Interviewer: Which surface of the target does the binder cover?

Designer: A patch of helix, strand and loop on a DNA primase/nucleoside triphosphatase C-terminal domain-containing protein from Micrococcaceae. The binder is a nanobody that reaches it mainly through CDR3, with some contact from CDR1. All structures and outcomes here come from computation, not measurement.

Interviewer: We number both chains sequentially, without an antibody scheme. The target is: MTMSDYSRFISDCIAADAGEDHGLTDDELYGVYISWCALRRQIPEPCKAFWAAMAKLGFDERRRINRRYVRPGLRMTGPAAVDYILASRASLA

The starting nanobody is: QVQLQESGGGLVQAGGSLRLSCAASGSLSRYKSMGWYRQAPGKEREFVAGIRSDGTTNYADSVKGRFTISRDNAKNTVYLQMNSLKPEDTAVYYCAVSKFSLKGPLPLSPRLYNYWGQGTQVTVSS

Backbone model:
């Protein structure tokens, strides 16, 4: 997977959060990437490669908010985010 | 919270130059990236140029060598110097700021910019 492919993932799935009091955990960000790959019928890269790419794109900052470590100021969006949320809520129900 | 106001647009002949300014109502120190986007009628908003807090710049291929982005931290202002203008450069130009560094060779997503200006019209006549 190229840096252009990771840039497409960001473009399709990630937006700035207007409130900036929130963010995405590692599990949420990687999880929506997995959903994005599934919708495209692509094999996801291992998490090590994914996190290296996120750092290169400037998403390596983590901050503690409400006892959770998050990548601050990000929210998920788009069809892959819907797929991720539905899968996550099913496991909680 | 910051408000952005673009200025410096107008009508210019092909081959001419314009300098756009983006004045911020507050401190820009919280923002790691600033950029210019443009939108022609009936087209999607496209990336033009970006500058990060460390001074590094990035340009769309269509403007490389002709446009220069810069910033003046004392004035809380970002500039876009546009040289060798072409009719294809006709668009509304928007300035934007982001809290993210937006590194890499990205055509950067507009959804990663936190605040946007109102836009300034640039019209390049042949």
């Amino acid at each position: 997977m190229t840096m252009s492919d990771y840039s497409r993932f960001i473009s399709d799935c990630i937006a700035a959060d207007a409130g900036e009091d929130h963010g995405l955990t590692d599990d949420e960000l990687y999880g929506v990437y997995i959903s994005w790959c599934a919708l495209r019928r692509q094999i996801p890269e291992p998490c090590k490669a994914f996190w290296a790419a996120m750092a290169k794109l400037g998403f390596d900052e983590r901050r503690r908010i409400n006892r959770r470590y998050v990548r601050p100021g990000l929210r998920m969006t788009g069809p892959a985010a819907v797929d991720y949320i539905l899968a996550s809520r099913a496991s909680l129900a | 919270q910051v408000q952005l106001q673009e200025s410096g647009g107008g009508l210019v002949q092909a081959g001419g130059s314009l300098r756009l300014s983006c004045a911020a109502s507050g401190s820009l120190s919280r923002y790691k990236s600033m950029g210019w986007y443009r939108q022609a009628p009936g087209k999607e908003r496209e990336f033009v140029a970006g500058i990060r807090s460390d001074g590094t710049t990035n340009y769309a291929d269509s403007v490389k060598g002709r446009f220069t982005i810069s910033r003046d931290n004392a004035k809380n202002t970002v500039y876009l110097q546009m040289n060798s203008l072409k009719p294809e450069d006709t668009a509304v130009y928007y300035c934007a700021v982001s809290k993210f560094s937006l590194k890499g060779p990205l055509p950067l997503s507009p959804r990663l910019y936190n605040y946007w200006g109102q836009g300034t019209q640039v019209t390049v006549s042949s």

What holds them together?

Designer: In the model, the nanobody's Phe100 and Leu112 rest on a largely nonpolar area around target Phe59. Its Arg30 and Lys99 form salt bridges with target Glu20, and its Lys32 forms one with target Glu61.

Interviewer: Do the nanobody replacements Phe100 to Lys and Leu112 to Tyr strengthen or weaken the complex?

Designer: They are predicted to weaken it. Phe100 lies against target Ala16, Phe59, Gly73 and Leu74, and Leu112 against target Ile10, Ile14, Ala15 and Phe59. The variant has no reliable placement on the target. Burying a charge and crowding in a larger ring could each be costly, and the starting design stays the current lead.

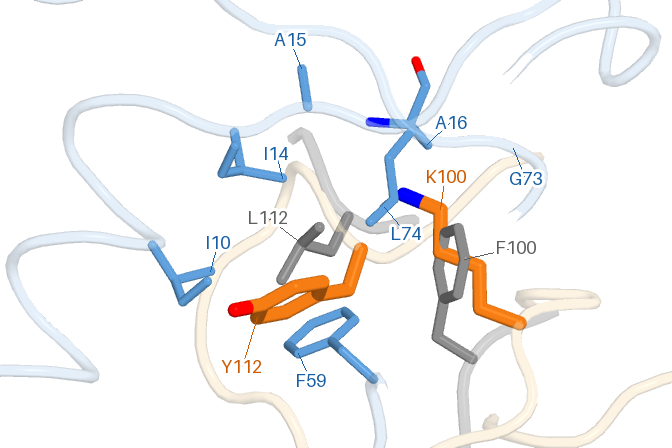
Phe100 to Lys and Leu112 to Tyr, overlaid on the earlier pose near target Ile10, Phe59 and Leu74, with old side chains gray, new ones orange and target residues blue. Here and below, any dashes link polar atoms that lie close in one sampled model; the discussion ignores those that don't recur across predictions.

Interviewer: What do Phe100 to Val and Leu106 to Gly do to affinity?

Designer: They reduce predicted affinity, and the docking is uncertain. Valine is shorter than the ring it replaces, while glycine removes the side chain touching target Ser7. Both probably give up packing.

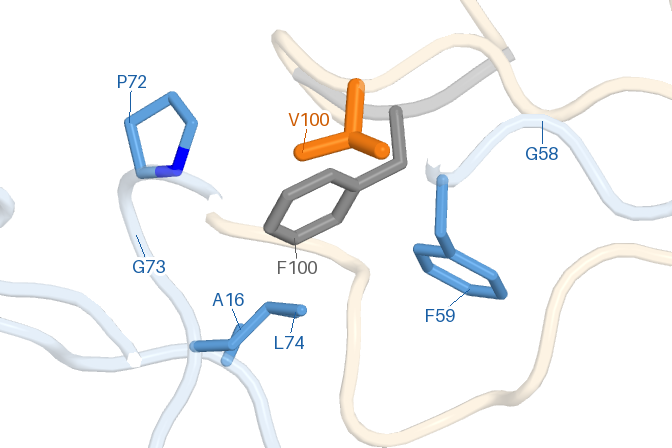
Phe100 to Val, overlaid on the earlier pose near target Ala16, Phe59 and Leu74.

Interviewer: Your verdict on Lys103 to Ser: help, hindrance or neither?

Designer: A hindrance to predicted binding. Lys103 rests on target Leu57 and Gly58, with a main-chain hydrogen bond to Leu57. With serine the model finds no dependable arrangement, perhaps because the long side chain steadies this loop.

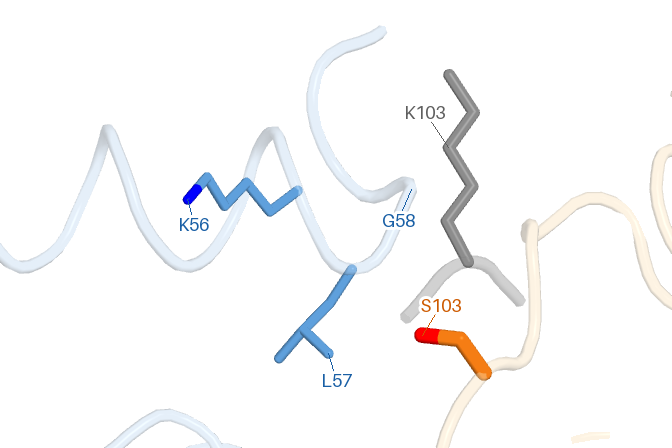
Lys103 to Ser, near target Lys56, Leu57 and Gly58.

Interviewer: Is the complex stronger or weaker with Phe100 to Tyr and Lys103 to Ser together?

Designer: Far stronger, by prediction, and this becomes the current lead. Tyr100 keeps target Phe59 and Leu74, trades Ala16 and Gly73 for Arg71 and Pro72, and hydrogen-bonds to the Pro72 backbone. Ser103 still touches target Leu57. Elsewhere, nanobody Tyr31 gains a hydrogen bond to target Glu20, Lys99 reaches target Pro72, and Leu106 reaches target Phe59.

Since serine alone fares worse, tyrosine makes the difference between those two variants. Its hydroxyl plausibly anchors the ring while preserving aromatic packing. Whether serine adds anything beside it remains unknown.

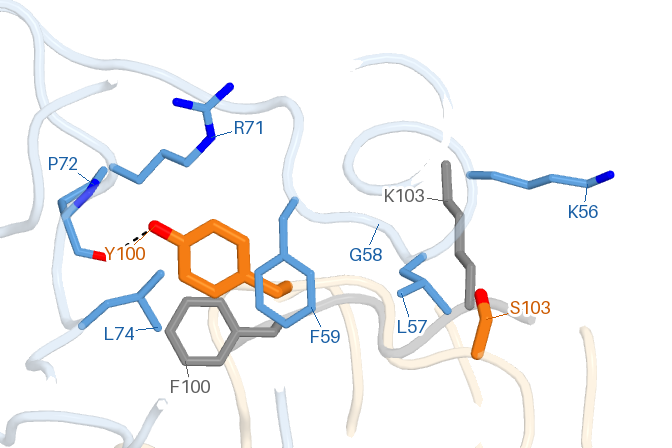
Phe100 to Tyr and Lys103 to Ser, near target Leu57, Phe59, Pro72 and Leu74.

Interviewer: How does Ser101 to Asn affect affinity?

Designer: It raises predicted affinity and joins the current lead. Either residue only grazes target Leu57 and Gly58, but nanobody Ser103 gains a main-chain hydrogen bond to Leu57. The benefit may therefore come through the shape of the loop.

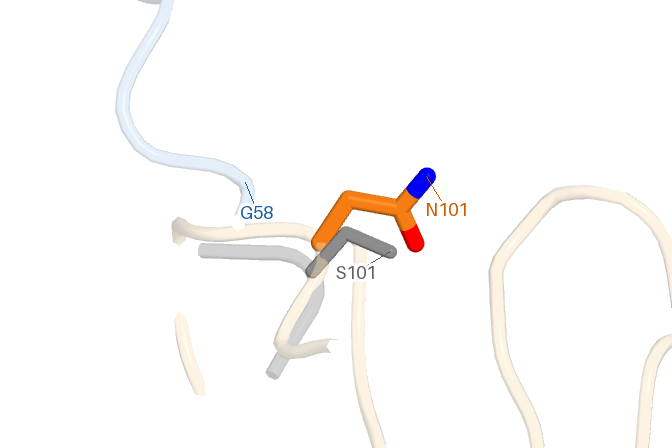
Ser101 to Asn, near target Gly58.

Interviewer: Is Ser103 to Asn a help or a hindrance?

Designer: A large hindrance in the prediction. Ser103 now packs against target Leu57 and hydrogen-bonds to the backbones of both Lys56 and Leu57. Asparagine retains only the main-chain bond to Leu57. Nanobody Arg111 picks up target Ala15, but the larger amide seems to fit this turn poorly.

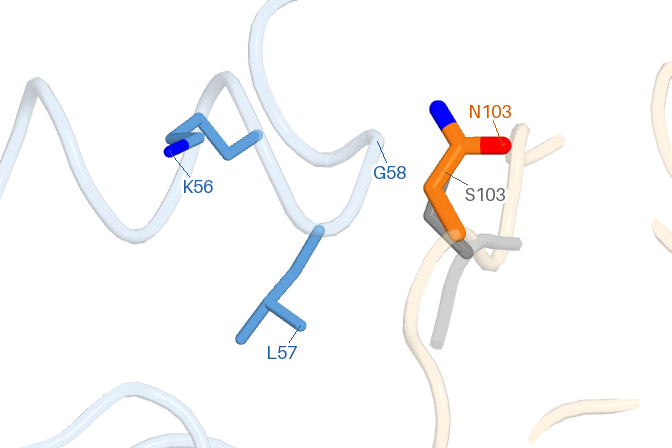
Ser103 to Asn, near target Lys56, Leu57 and Gly58.

Interviewer: Does Leu106 to Ile strengthen or weaken the complex?

Designer: It greatly weakens the modelled complex. Leucine touches target Ser7, Ile10, Leu57 and Phe59. Isoleucine loses Ile10, though it adds a backbone hydrogen bond to Ser7, which nanobody Pro107 now also touches. Nanobody Lys99 loses its salt bridge to target Glu20, and Ser103 loses its packing and main-chain bond with target Leu57. Branching nearer the backbone may shift the loop, even with size and hydrophobicity unchanged.

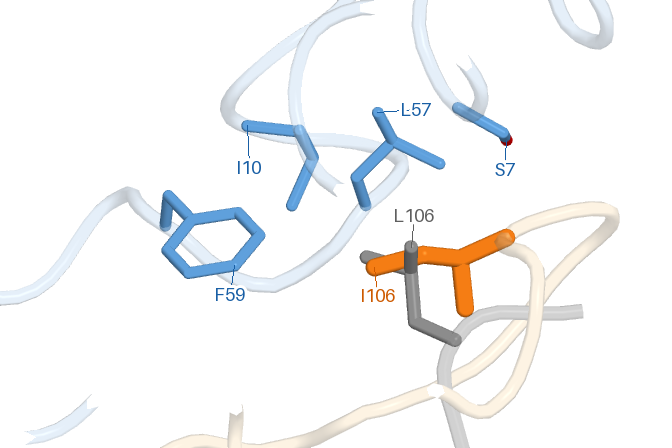
Leu106 to Ile, near target Ser7, Ile10, Leu57 and Phe59.

Interviewer: What happens to affinity with Ser109 to Thr and Tyr115 to Ser?

Designer: Predicted affinity drops sharply, with no trustworthy docking. Ser109 only brushes target Ser11, whereas Tyr115 lies on target Ala18 and hydrogen-bonds to its backbone. Losing that ring is the likelier cause, though neither replacement is isolated.

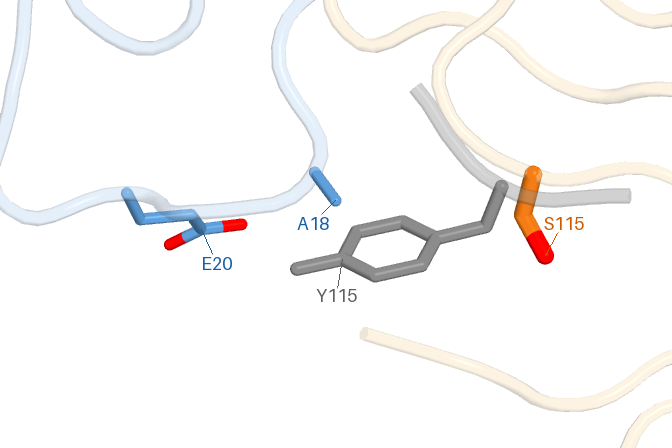
Tyr115 to Ser, near target Ala18 and Glu20.

Interviewer: And your verdict on Leu102 to Ile with Ser103 to Asn?

Designer: A major hindrance to computed binding, leaving the placement unresolved. Leu102 makes only glancing contact with target Leu57 and Phe59. Asn103 is already unfavorable alone, so this says little about isoleucine.

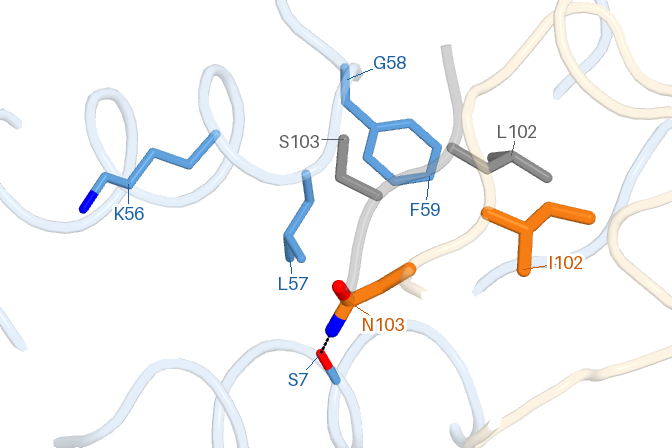
Leu102 to Ile and Ser103 to Asn, near target Lys56, Leu57 and Phe59.

Interviewer: Do Tyr100 to Glu and Arg111 to Ser make a stronger or weaker complex?

Designer: A much weaker one is predicted, with no settled pose. Glutamate would put a negative charge beside target Phe59, Leu74 and the acidic Glu61. Arg111 hydrogen-bonds to the backbone of target Ser11, which a short serine may not reach.

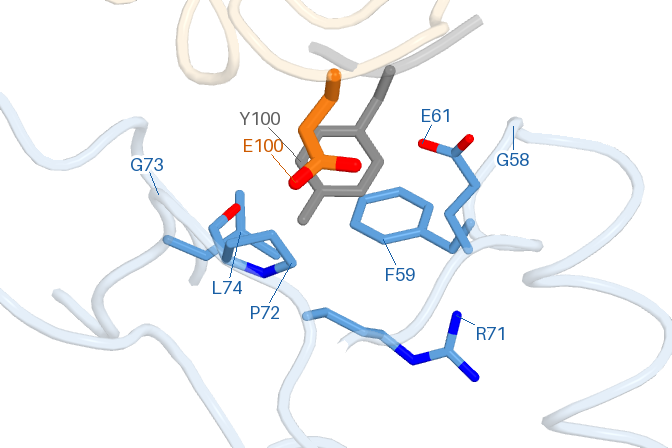
Tyr100 to Glu, near target Phe59, Glu61, Pro72 and Leu74.

Interviewer: Where do Tyr100 to Ala and Ser103 to Pro leave affinity?

Designer: Far lower, the model suggests, and it cannot place the nanobody reliably. Alanine removes the ring and its bond to target Pro72. Proline restricts the backbone and lacks both a hydroxyl and an amide hydrogen, so it could disrupt the bonds to target Lys56 and Leu57.

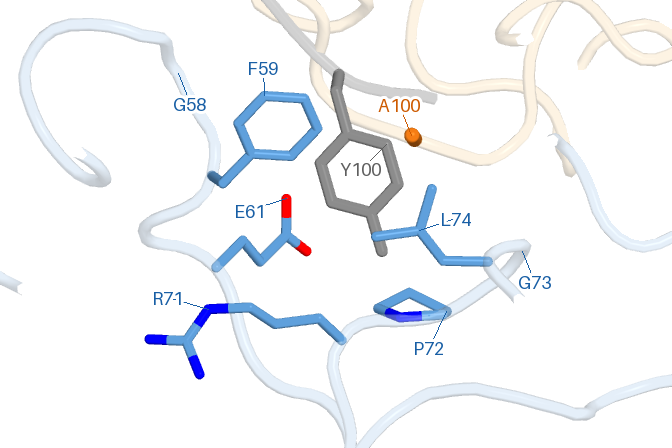
Tyr100 to Ala, near target Phe59, Pro72 and Leu74.

Interviewer: Does Asn101 to Ile help or hinder?

Designer: It severely hinders predicted binding, and no convincing pose emerges. Asn101 hardly meets target Leu57 and Gly58, so contacts don't explain this. A branched, nonpolar residue may suit the loop's conformation poorly.

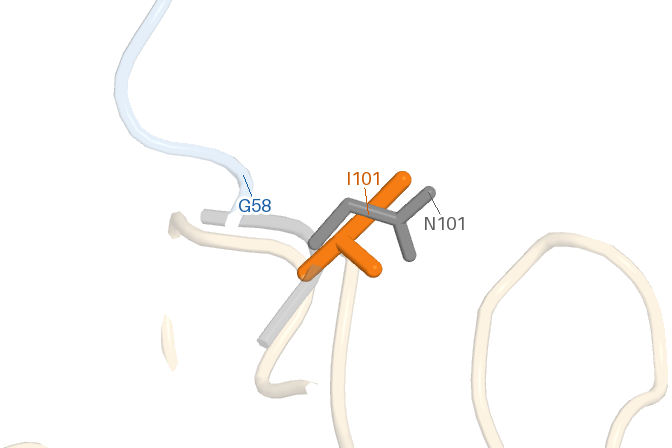
Asn101 to Ile, near target Gly58.

Interviewer: Would Leu102 to Trp and Ser103 to Trp strengthen or weaken the complex?

Designer: They are expected to weaken it greatly, and the docking is uncertain. Adjacent bulky rings may not fit where the loop passes target Leu57 and Phe59, and the serine hydroxyl near target Lys56 is gone.

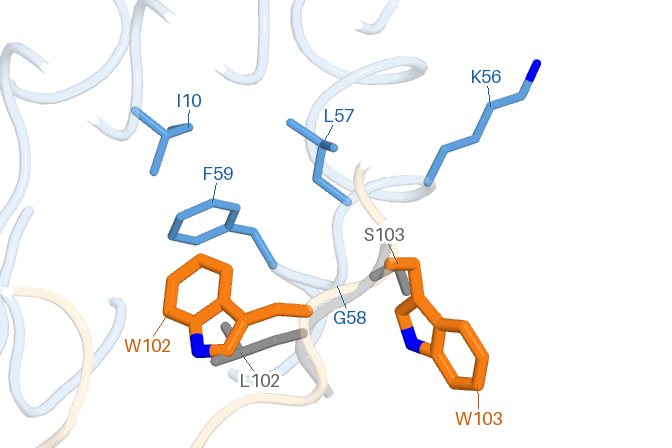
Leu102 to Trp and Ser103 to Trp, near target Lys56, Leu57 and Phe59.

Interviewer: What do Tyr100 to Arg and Asn114 to Asp do to affinity?

Designer: They cut predicted affinity steeply, leaving no clear binding position. Arginine brings a positive charge near target Arg71 in place of the ring. Asn114 hydrogen-bonds to the backbones of target Asp17 and Gly73, and aspartate's side chain cannot donate such bonds. Either change could be responsible.

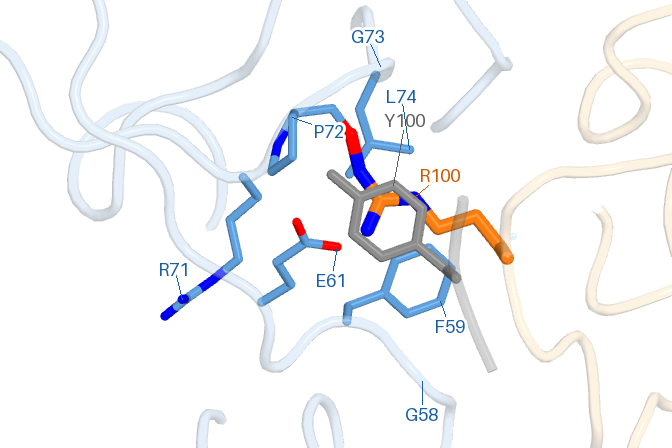
Tyr100 to Arg, near target Phe59, Arg71, Pro72 and Leu74.

Interviewer: How do you judge Ser103 to Val?

Designer: A hindrance to predicted binding, though milder than asparagine. Valine keeps the packing against target Leu57 but loses the hydrogen bonds to the Lys56 and Leu57 backbones. In this loop, small and polar seems preferable to small and branched.

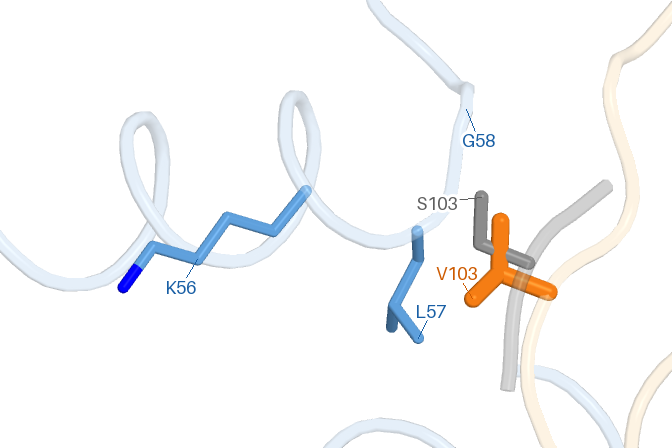
Ser103 to Val, near target Lys56, Leu57 and Gly58.

Interviewer: Is the complex stronger or weaker with Tyr100 to Leu and Arg111 to Phe?

Designer: Much weaker in the model, with no credible placement. Leucine is hydrophobic but cannot hydrogen-bond to target Pro72 through its side chain, and phenylalanine likewise offers nothing to the target's Ser11 backbone. Both probably sacrifice polar anchoring.

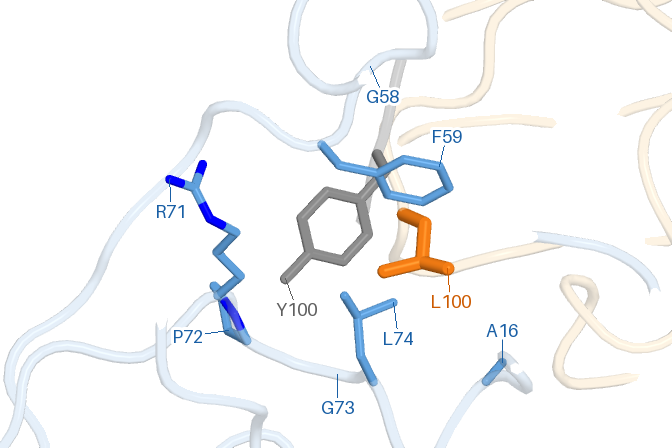
Tyr100 to Leu, near target Phe59, Pro72 and Leu74.

Interviewer: How does affinity respond to Tyr31 to His and Tyr100 to Met?

Designer: Predicted affinity falls a long way. In the current lead, Tyr31 just brushes target Glu20, and histidine makes no lasting contact. Met100 packs against target Ala16, Phe59 and Leu74 but loses Glu61, Arg71 and Pro72, including the hydrogen bond. Nanobody Lys99 also stops packing against target Glu20 and Pro72. Nonpolar contact alone appears insufficient, though histidine may share the blame.

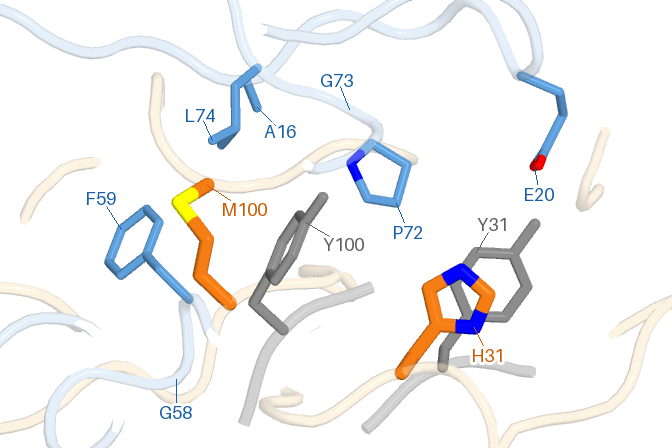
Tyr31 to His and Tyr100 to Met, near target Glu20, Phe59, Pro72 and Leu74.

Interviewer: Help, hindrance or neither for Tyr100 to Phe with Tyr113 to Val?

Designer: A large predicted hindrance, and the pose becomes doubtful. Phenylalanine keeps the ring but removes the hydroxyl available to target Pro72, which fits the earlier comparison. Tyr113 scarcely touches target Ala16, but it might support the loop, so valine could matter too.

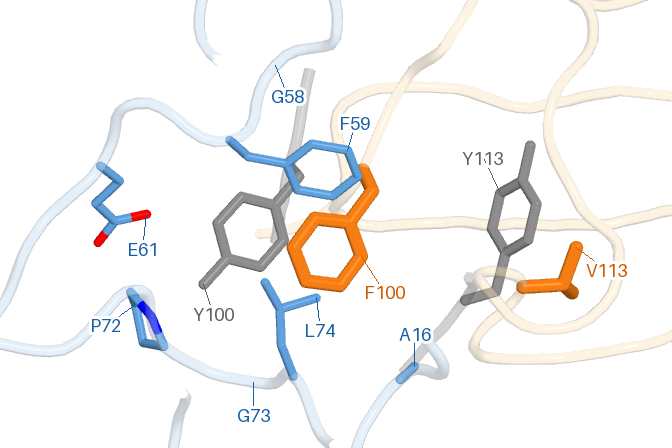
Tyr100 to Phe and Tyr113 to Val, near target Ala16, Phe59 and Pro72.

Interviewer: Do Asn101 to His and Pro107 to Glu strengthen or weaken the complex?

Designer: They strengthen the predicted complex, and both enter the current lead. His101, like asparagine, only skims target Leu57 and Gly58, and neither residue at 107 makes steady contact. Nanobody Asn114 gains packing against target Ala16, while Ser103 loses its contacts with target Lys56 and Leu57. These contacts don't explain the gain, and neither replacement can be credited alone.

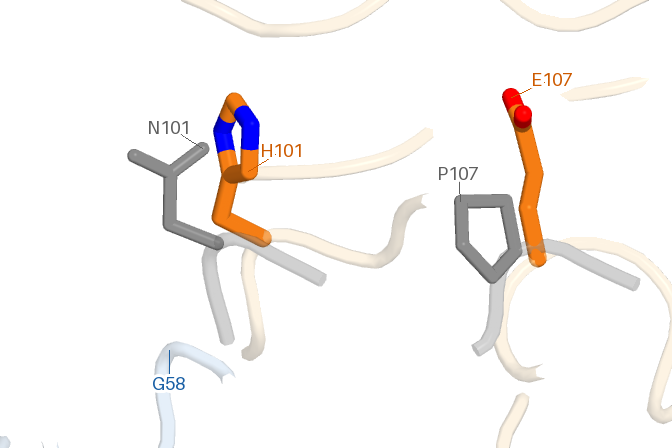
Asn101 to His and Pro107 to Glu, near target Gly58.

Interviewer: Which design is best overall?

Designer: That one, carrying Phe100 to Tyr, Ser101 to His, Lys103 to Ser and Pro107 to Glu. It is predicted to bind far better than the start, with a confidently modelled interface. Its sequence is: QVQLQESGGGLVQAGGSLRLSCAASGSLSRYKSMGWYRQAPGKEREFVAGIRSDGTTNYADSVKGRFTISRDNAKNTVYLQMNSLKPEDTAVYYCAVSKYHLSGPLELSPRLYNYWGQGTQVTVSS

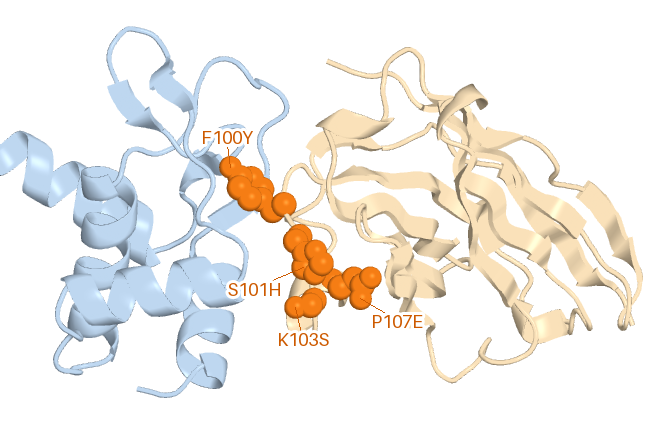
The whole final complex, with the target pale blue, the nanobody pale orange and side chains that differ from the start as orange spheres.

Interviewer: What does this target want from a binder?

Designer: The predictions favor tyrosine at nanobody position 100, packing against target Phe59 and Leu74 while hydrogen-bonding to the Pro72 backbone. They favor leucine at 106, against target Ser7, Ile10, Leu57 and Phe59, with Leu112 alongside on target Ile10 and Ile14.

Around that core, the nanobody's Arg111, Asn114 and Tyr115 hydrogen-bond to the target's backbone, its Arg30 and Tyr31 engage target Glu20, and its Lys32 pairs with target Glu61. These look worth keeping, though none is varied alone.

Nanobody positions 101 and 103 seem to matter through loop shape, since neither has firm contacts in the best design. The predictions favor asparagine at 101, or histidine there together with Glu107, and serine over asparagine or valine at 103. They argue against isoleucine at 101 or 106, paired bulky rings at 102 and 103, and giving up Tyr100.